Q: The target is Activity-regulated cytoskeleton associated protein 1, or possibly one domain of it: SGSGKPAYQIYMEFFQNKQDDHDPIDTFVIQKRALLAQLPSGRHDEETELDLLFGLLNIKYRKHISRHSVHTFKDLLEQGRIIEHNNQED

The starting antibody Fv, numbered sequentially along each chain, is: VH: QVQLQQSAAELARPGASVKMSCKASGYTFTSAYMHWIKQRPGQGLEWIGYINPKTGIIEYNQKFRDKTTLTADKSSSTAYMQLSSLTSEDSAVYYCAREPNERSQLDYWGQGTLVTVSA VL: QAVVTQESALTTSPGETVTLTCRSSTGAVGALYTANWVQEKPDHLFTGLIGGTTNRIPGVPARFSGSLIGDKAALTITGAQTEDEAIYFCALTYQLTTVFGGGTKLTVL

Predicted structure:
Amino acid sequence: SGSGKPAYQIYMEFFQNKQDDHDPIDTFVIQKRALLAQLPSGRHDEETELDLLFGLLNIKYRKHISRHSVHTFKDLLEQGRIIEHNNQED
Amino acid sequence: QVQLQQSAAELARPGASVKMSCKASGYTFTSAYMHWIKQRPGQGLEWIGYINPKTGIIEYNQKFRDKTTLTADKSSSTAYMQLSSLTSEDSAVYYCAREPNERSQLDYWGQGTLVTVSA
Amino acid sequence: QAVVTQESALTTSPGETVTLTCRSSTGAVGALYTANWVQEKPDHLFTGLIGGTTNRIPGVPARFSGSLIGDKAALTITGAQTEDEAIYFCALTYQLTTVFGGGTKLTVL
């Protein structure tokens, strides 16, 4: 905590890895939001943070979740959990 | 003016069910989550859960999952909470509170509904 | 399940600056949790003050501010007034779930 990393390094780490095939949506979102939380307070509003994260989601989520339909991380988590639940069974 | 008007106090017997309402006005009902919170006399607050009126999706505190049912009616801009299998531990004031989709703020609260469970 | 801890009581005087804190047993606020601060006045009158850890709710007096101090959320009242005597609850949200702290009774003498 308080490492004082420059913002560009935080963005580099943020974009370094996309969501892996077996990475649950909850875990992925927590990890990426923890990186963004190291930026200066107020740098991004929630819509902007969603813009930064959305393209990094695994395709199994992006195929079914419209960026337009998501305005908060709560929205994203709700829809992502439904997709995980549906994929869990057939 | 955002207002959350809650239904009147309830007096119930153990084992019964009660359903209370929270009527929203002054904003677009589907643009905010509706939370429910319990306050026992002399105690702090317990979060029960929320409903997303836009989608009908509900998130419960696990402690309350088998006790409560959250619903919402878009046409009347009203959220509901039903408590089942009442015990004396359910005697409390229950609040609804709004969280706008675009902000993580529990900004407006209802006036509370008192539930009294007595034999 | 997280335990959210707040000071049980604090005493201040009119004109003084007072800071209330809020801590989660399972993680730092700001990295894993975000905070809401809510004021309870007599007769169950609840009013939101701060959400998103730092964002004052529209209409809330400017003397109320939210911040992070280390791994805790903080509510600071700059220039406390007698009407600020109340119970202040912190609510910490982790993903989709919220946990309230026990509340801090603020006395303004």

A: All the structures and outcomes that follow are computed predictions, not laboratory measurements.

Q: The first mutant combines heavy-chain Tyr50Thr and Thr55Val in CDR-H2. Tyr50 packs against target Lys74 and hydrogen-bonds to Glu78, while Thr55 only grazes Glu78. What happens?

A: Predicted affinity falls sharply, and the starting design remains the parent sequence. The mutant has no reliable binding pose. Threonine is probably too short to replace the tyrosine's ring and distant hydroxyl, although the valine may contribute to the loss.

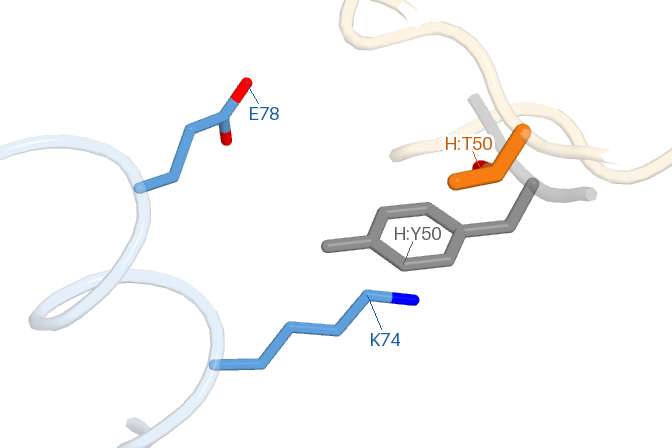
Heavy-chain Tyr50Thr beside target Lys74 and Glu78, with the old side chain gray, the new one orange and target residues blue. These views use one predicted model apiece and draw its polar contacts as dashes; some don't hold up in repeat predictions, and the text doesn't count them.

Q: What about heavy-chain Glu102Tyr and Gln105Pro in CDR-H3? Glu102 brushes target Thr72, and Gln105 makes no lasting contact.

A: The pair gives a large predicted gain and becomes the parent sequence. Tyr102 packs against target Glu46, Glu49 and Phe73, hydrogen-bonds to Glu49, and uses its backbone to bond to Glu46. Pro105 stays off the target. Exchanging an acid for an aromatic ring plausibly suits this acidic but partly nonpolar patch, though the proline could also help by shaping the loop.

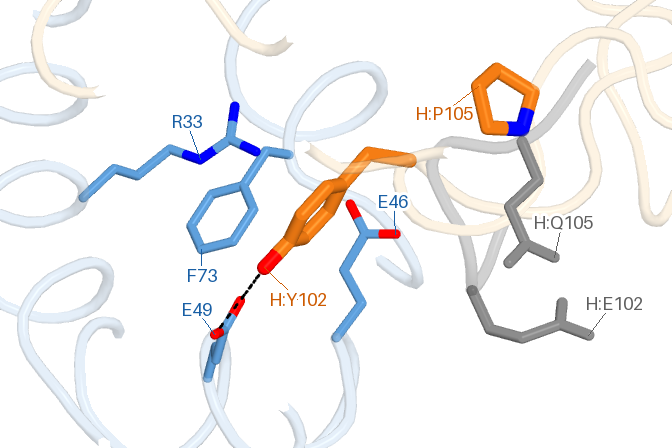
Heavy-chain Glu102Tyr and Gln105Pro near target Arg33, Glu46, Glu49 and Phe73, with the earlier binder superimposed on the new pose.

Q: Next come heavy-chain Tyr50Lys and Asn101Asp. Tyr50 contacts target Lys74 and Glu78, and Asn101 lightly touches Glu46.

A: These are expected to reduce affinity greatly, so neither is kept. No dependable pose emerges. Lysine might pair with Glu78, but it lacks the ring and brings positive charge toward Lys74, while aspartate puts an acid near Glu46. Either could be responsible.

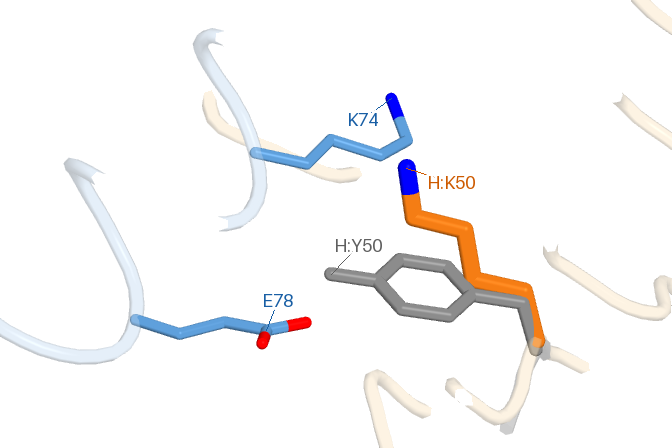
Heavy-chain Tyr50Lys, overlaid on the parent's pose, with target Lys74 and Glu78.

Q: Light-chain Ala31, in CDR-L1, skims target Ile30 and Ala34. How does Ala31Leu fare?

A: It is predicted to be neutral, and the parent sequence stands. Leucine makes the same faint contacts, so its extra bulk appears to be tolerated without adding useful packing.

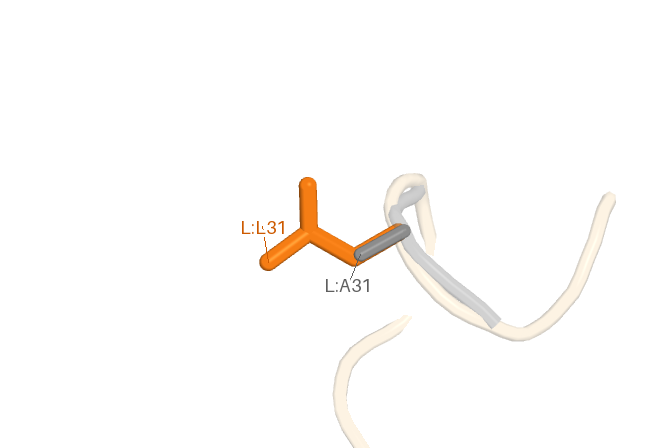
Light-chain Ala31Leu, with no target residue near enough to be drawn.

Q: Take heavy-chain Tyr33Asp with light-chain Leu96Ile. Tyr33, in CDR-H1, hydrogen-bonds to target Thr72 and Asp75 and packs against Thr72 and Lys74. Leu96, in CDR-L3, rests on Lys74, Leu77 and Arg81.

A: The predicted loss is large, and both changes are dropped. The complex cannot be modelled with confidence. Aspartate removes the ring and may repel Asp75, while isoleucine branches closer to the backbone and may fit less well than leucine. Their effects cannot be separated.

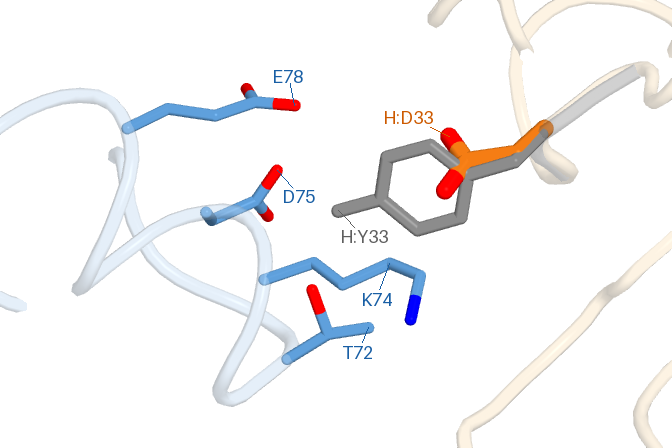
Heavy-chain Tyr33Asp, overlaid on the parent's pose, with target Thr72, Lys74, Asp75 and Glu78.

Q: What does heavy-chain Tyr102Asn do by itself? The tyrosine lies against target Glu46, Glu49 and Phe73, with hydrogen bonds to both glutamates.

A: Predicted affinity drops steeply, so the tyrosine stays. Asn102 packs and hydrogen-bonds only with Glu46. Two heavy-chain salt bridges also disappear, from Lys54 to target Asp75 and from Arg103 to Glu49. A small polar side chain apparently cannot span this patch.

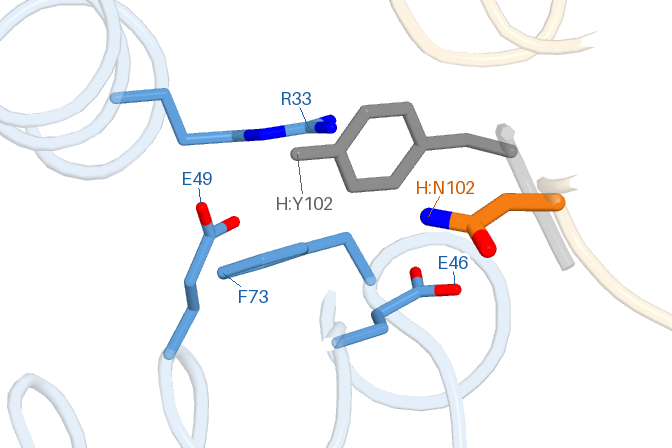
Heavy-chain Tyr102Asn with target Arg33, Glu46, Glu49 and Phe73.

Q: And heavy-chain Tyr102Leu, which replaces that same ring with an aliphatic side chain?

A: This is predicted to be strongly deleterious and is not adopted. Leu102 keeps the packing and backbone bond with target Glu46 but misses Glu49 and Phe73. Neighboring heavy-chain Arg103 loses its hold on target His44 and Glu49. Hydrophobicity alone seems insufficient, which suggests that tyrosine's reach, flat shape or hydroxyl matters.

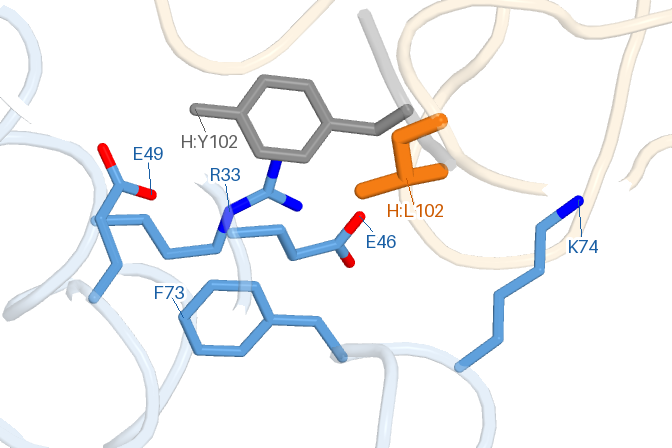
Heavy-chain Tyr102Leu with target Arg33, Glu46, Glu49, Phe73 and Lys74.

Q: Light-chain Leu96 sits against target Lys74, Leu77 and Arg81. What is the outlook for Leu96Tyr?

A: It brings a large predicted loss, and leucine is retained. No trustworthy pose is found. Leucine probably fits between Leu77 and the hydrocarbon stems of the two basic residues, where a longer, rigid ring may be too bulky.

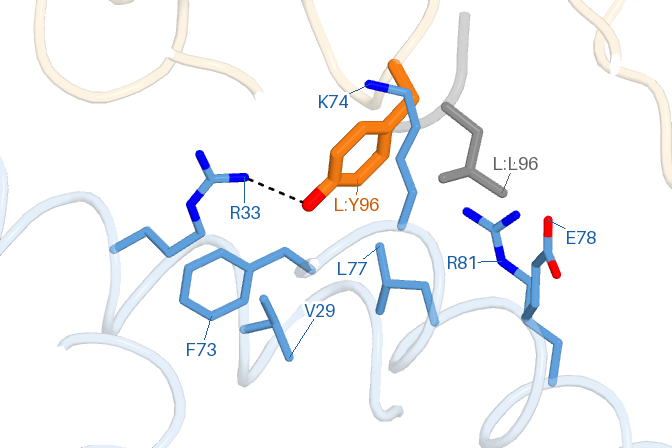
Light-chain Leu96Tyr with target Val29, Arg33, Phe73, Lys74, Leu77, Glu78 and Arg81.

Q: Heavy-chain Pro100, in CDR-H3, has only a glancing contact with target Thr72. What follows from Pro100Leu?

A: Predicted affinity rises, and this mutant becomes the parent sequence. Leu100 itself still only grazes Thr72. Elsewhere, heavy-chain Asn52 and Ile57 gain packing on target Glu78 and Ile82, respectively, while a few contacts with Lys74 and Asp75 are lost. The contacts do not clearly explain the gain; removing proline may let the loop settle differently.

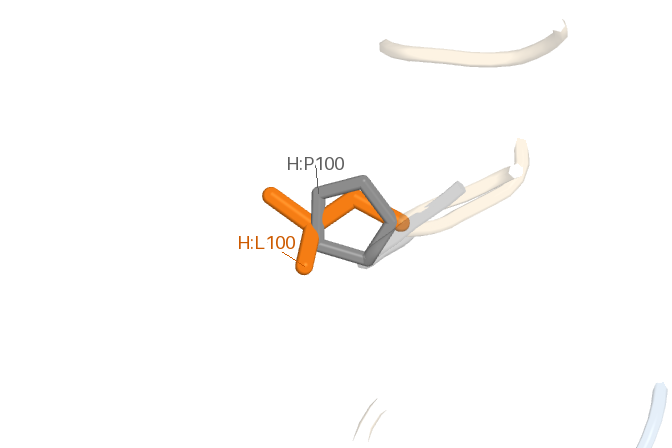
Heavy-chain Pro100Leu, with no target residue near enough to be drawn.

Q: Suppose the only change is heavy-chain Tyr50Glu. The tyrosine packs against target Lys74 and Glu78 and hydrogen-bonds to the latter.

A: That is expected to reduce affinity severely, so the parent sequence is unchanged. The mutant cannot be placed reliably on the target. Any attraction to Lys74 is probably outweighed by losing the ring and facing Glu78 with another acid.

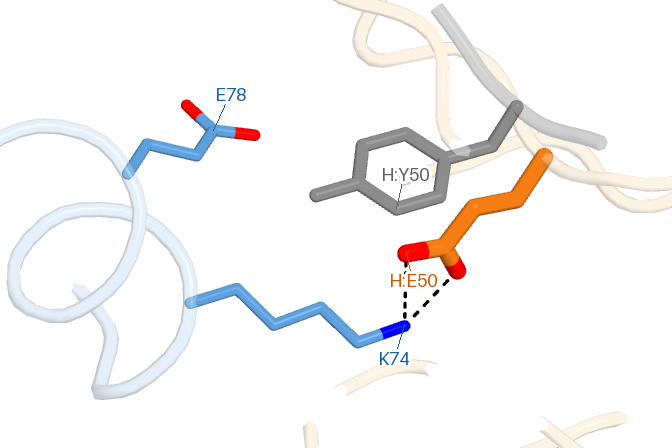
Heavy-chain Tyr50Glu with target Lys74 and Glu78.

Q: How about heavy-chain Tyr33Lys with Asn52Pro? Tyr33 hydrogen-bonds to target Thr72 and Asp75 and leans on Lys74. Asn52, in CDR-H2, packs against Glu78 and hydrogen-bonds to it.

A: Together they are predicted to be highly deleterious and are set aside. The binding pose becomes uncertain. Lysine gives up the aromatic surface beside Lys74, and proline cannot donate a hydrogen bond and may distort the loop. Either could account for the result.

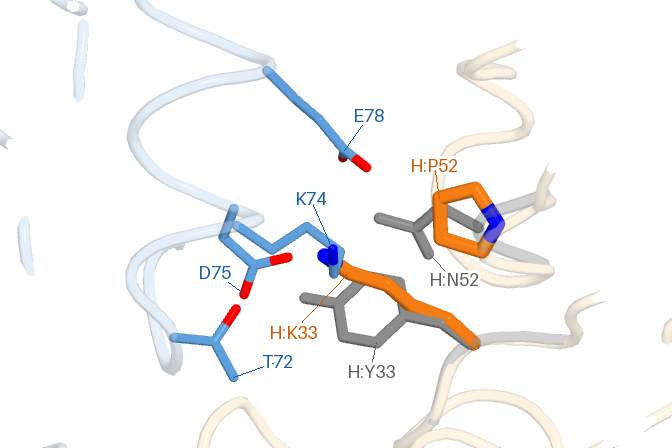
Heavy-chain Tyr33Lys and Asn52Pro, overlaid on the parent's pose, with target Thr72, Lys74, Asp75 and Glu78.

Q: Consider light-chain Gly30Asp, Ala31Phe and Thr54Asn. In CDR-L1, Gly30 has no stable contact and Ala31 skims target Ile30 and Ala34. Thr54, in CDR-L2, hydrogen-bonds to target Ser41.

A: The combination is expected to enhance affinity, and all three enter the parent sequence. Phe31 packs against target Ala34, Ala37 and Gln38, and light-chain Leu32 now meets target Ile30, Gln31 and Ala34. Asp30 makes no lasting contact, Asn54 only brushes Ala37 and Ser41, and light-chain Gln95 loses some contacts. A broad ring may cover this alanine-bearing helix face better than leucine does, but no mutant isolates its contribution.

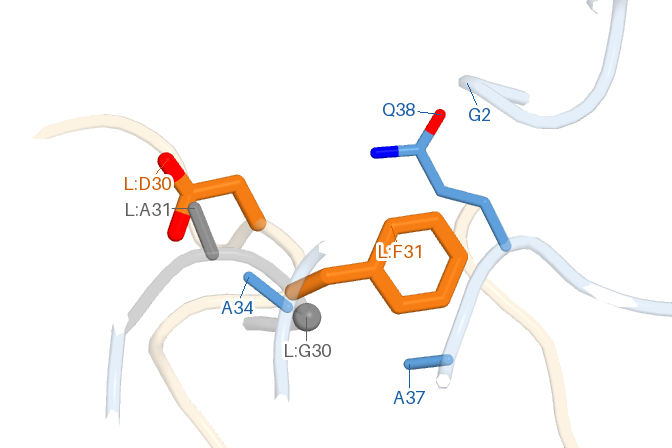
Light-chain Ala31Phe and Gly30Asp with target Gly2, Ala34, Ala37 and Gln38.

Q: What of heavy-chain Tyr33Arg alone, where the tyrosine bonds to target Thr72 and Asp75 and packs against Lys74?

A: Predicted affinity falls a long way, and Tyr33 is kept. There is no convincing pose to inspect. Arginine could in principle pair with Asp75, but it may repel Lys74 and probably cannot reproduce the ring's fit.

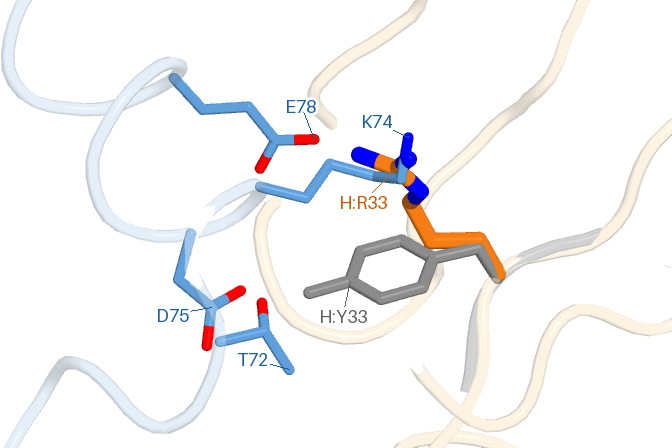
Heavy-chain Tyr33Arg, overlaid on the parent's pose, with target Thr72, Lys74, Asp75 and Glu78.

Q: Another mutant carries heavy-chain Tyr33Leu, Tyr50Arg and Asn52Pro. Both tyrosines pack against target Lys74. Tyr33 hydrogen-bonds to Thr72 and Asp75, and Tyr50 and Asn52 to Glu78.

A: The result is a heavy predicted loss, so none is carried forward. The pose is again unreliable. Removing both rings and their accompanying hydrogen bonds probably dismantles this part of the interface, though no single change can be blamed.

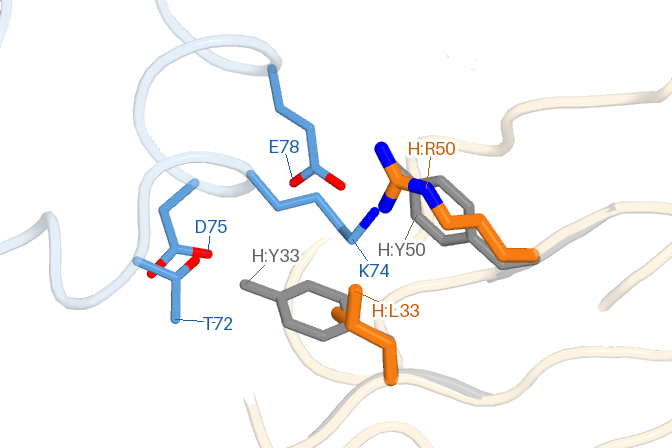
Heavy-chain Tyr33Leu and Tyr50Arg, overlaid on the parent's pose, with target Thr72, Lys74, Asp75 and Glu78.

Q: What happens with heavy-chain Arg103Tyr and light-chain Gln95Asn? Arg103, in CDR-H3, forms a salt bridge with target Glu49 and bonds to the His44 backbone. Gln95, in CDR-L3, packs against target Asp26.

A: Predicted affinity is essentially unchanged, and the parent sequence stays. Tyr103 packs against target Asp45, Glu46 and Glu49 and hydrogen-bonds to Glu49, while Asn95 hydrogen-bonds to Asp26. However, heavy-chain Tyr50 and Tyr102 lose their bonds to Glu78 and Glu49, respectively. The new contacts seem to roughly offset those surrendered.

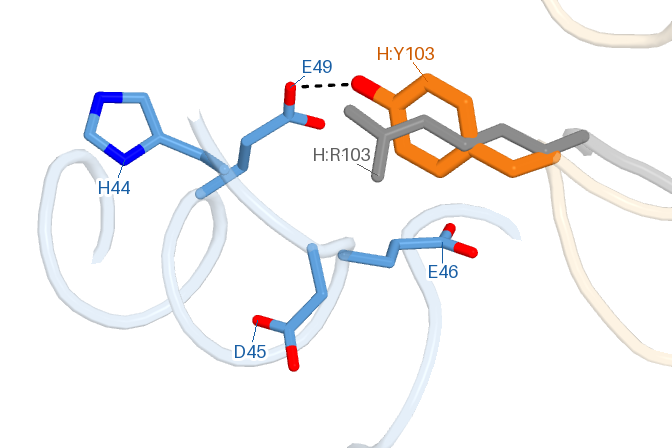
Heavy-chain Arg103Tyr with target His44, Asp45, Glu46 and Glu49.

Q: Heavy-chain Tyr102 now packs against target Arg33, Glu46 and Phe73 and hydrogen-bonds to Glu49. What does the reversion Tyr102Glu do?

A: It is predicted to be strongly deleterious, so tyrosine remains. Glu102 forms a salt bridge with Arg33, but sits close to the like-charged Glu46 and loses Phe73 and Glu49. The salt bridge from heavy-chain Arg103 to Glu49 also goes. Since Pro105 is still present, this supports the tyrosine as a major source of the earlier predicted gain.

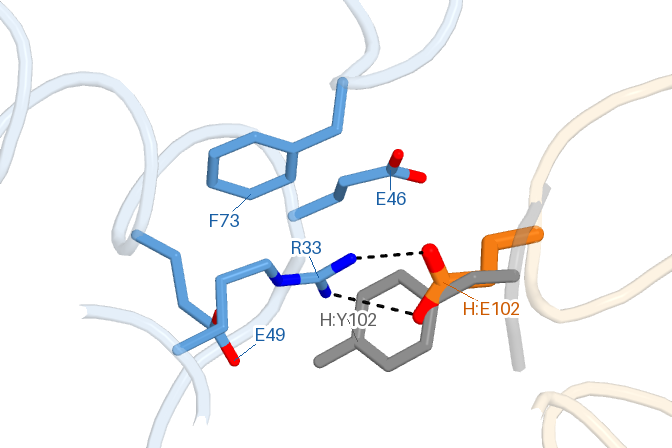
Heavy-chain Tyr102Glu with target Arg33, Glu46, Glu49 and Phe73.

Q: Which design is best overall?

A: It carries heavy-chain Pro100Leu, Glu102Tyr and Gln105Pro with light-chain Gly30Asp, Ala31Phe and Thr54Asn. Its interface is modelled confidently, with a large predicted gain over the start. Its sequence is: VH: QVQLQQSAAELARPGASVKMSCKASGYTFTSAYMHWIKQRPGQGLEWIGYINPKTGIIEYNQKFRDKTTLTADKSSSTAYMQLSSLTSEDSAVYYCARELNYRSPLDYWGQGTLVTVSA VL: QAVVTQESALTTSPGETVTLTCRSSTGAVDFLYTANWVQEKPDHLFTGLIGGTNNRIPGVPARFSGSLIGDKAALTITGAQTEDEAIYFCALTYQLTTVFGGGTKLTVL

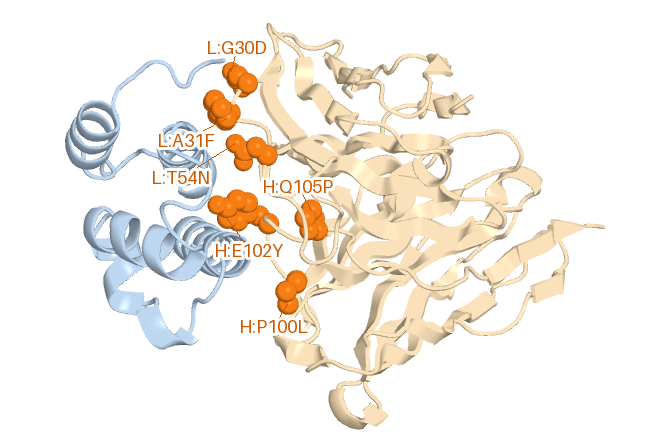
The whole final complex, with the target pale blue, the binder pale orange and side chains that differ from the start as orange spheres.

Q: What does this target want from a binder?

A: The predictions favor tyrosines at heavy-chain 33 and 50, packing against target Lys74 and hydrogen-bonding to Thr72, Asp75 and Glu78. Around them, heavy-chain Asn52 bonds to Glu78, while Lys54, Glu59 and Glu99 pair with target Asp75, Arg81 and Lys74, respectively. They also favor tyrosine at heavy-chain 102, spanning target Arg33, Glu46, Glu49 and Phe73, and leucine over proline at heavy-chain 100.

On the light chain, position 96 suits a medium-sized hydrophobe, leucine, against target Lys74, Leu77 and Arg81. Phe31, Leu32 and Tyr94 cover the target helix from Ile30 to Gln38, although the phenylalanine's individual value is uncertain. Heavy-chain 103 and light-chain 95 appear more tolerant, at least when changed together.

The predictions argue against a bulky ring at light-chain 96, smaller side chains at heavy-chain 102, and trading any of the three key heavy-chain tyrosines for a charged residue. Acidic and basic groups lie close together on this target, so a charge that suits one neighbor is likely to repel another, whereas a neutral ring with a hydroxyl can engage both.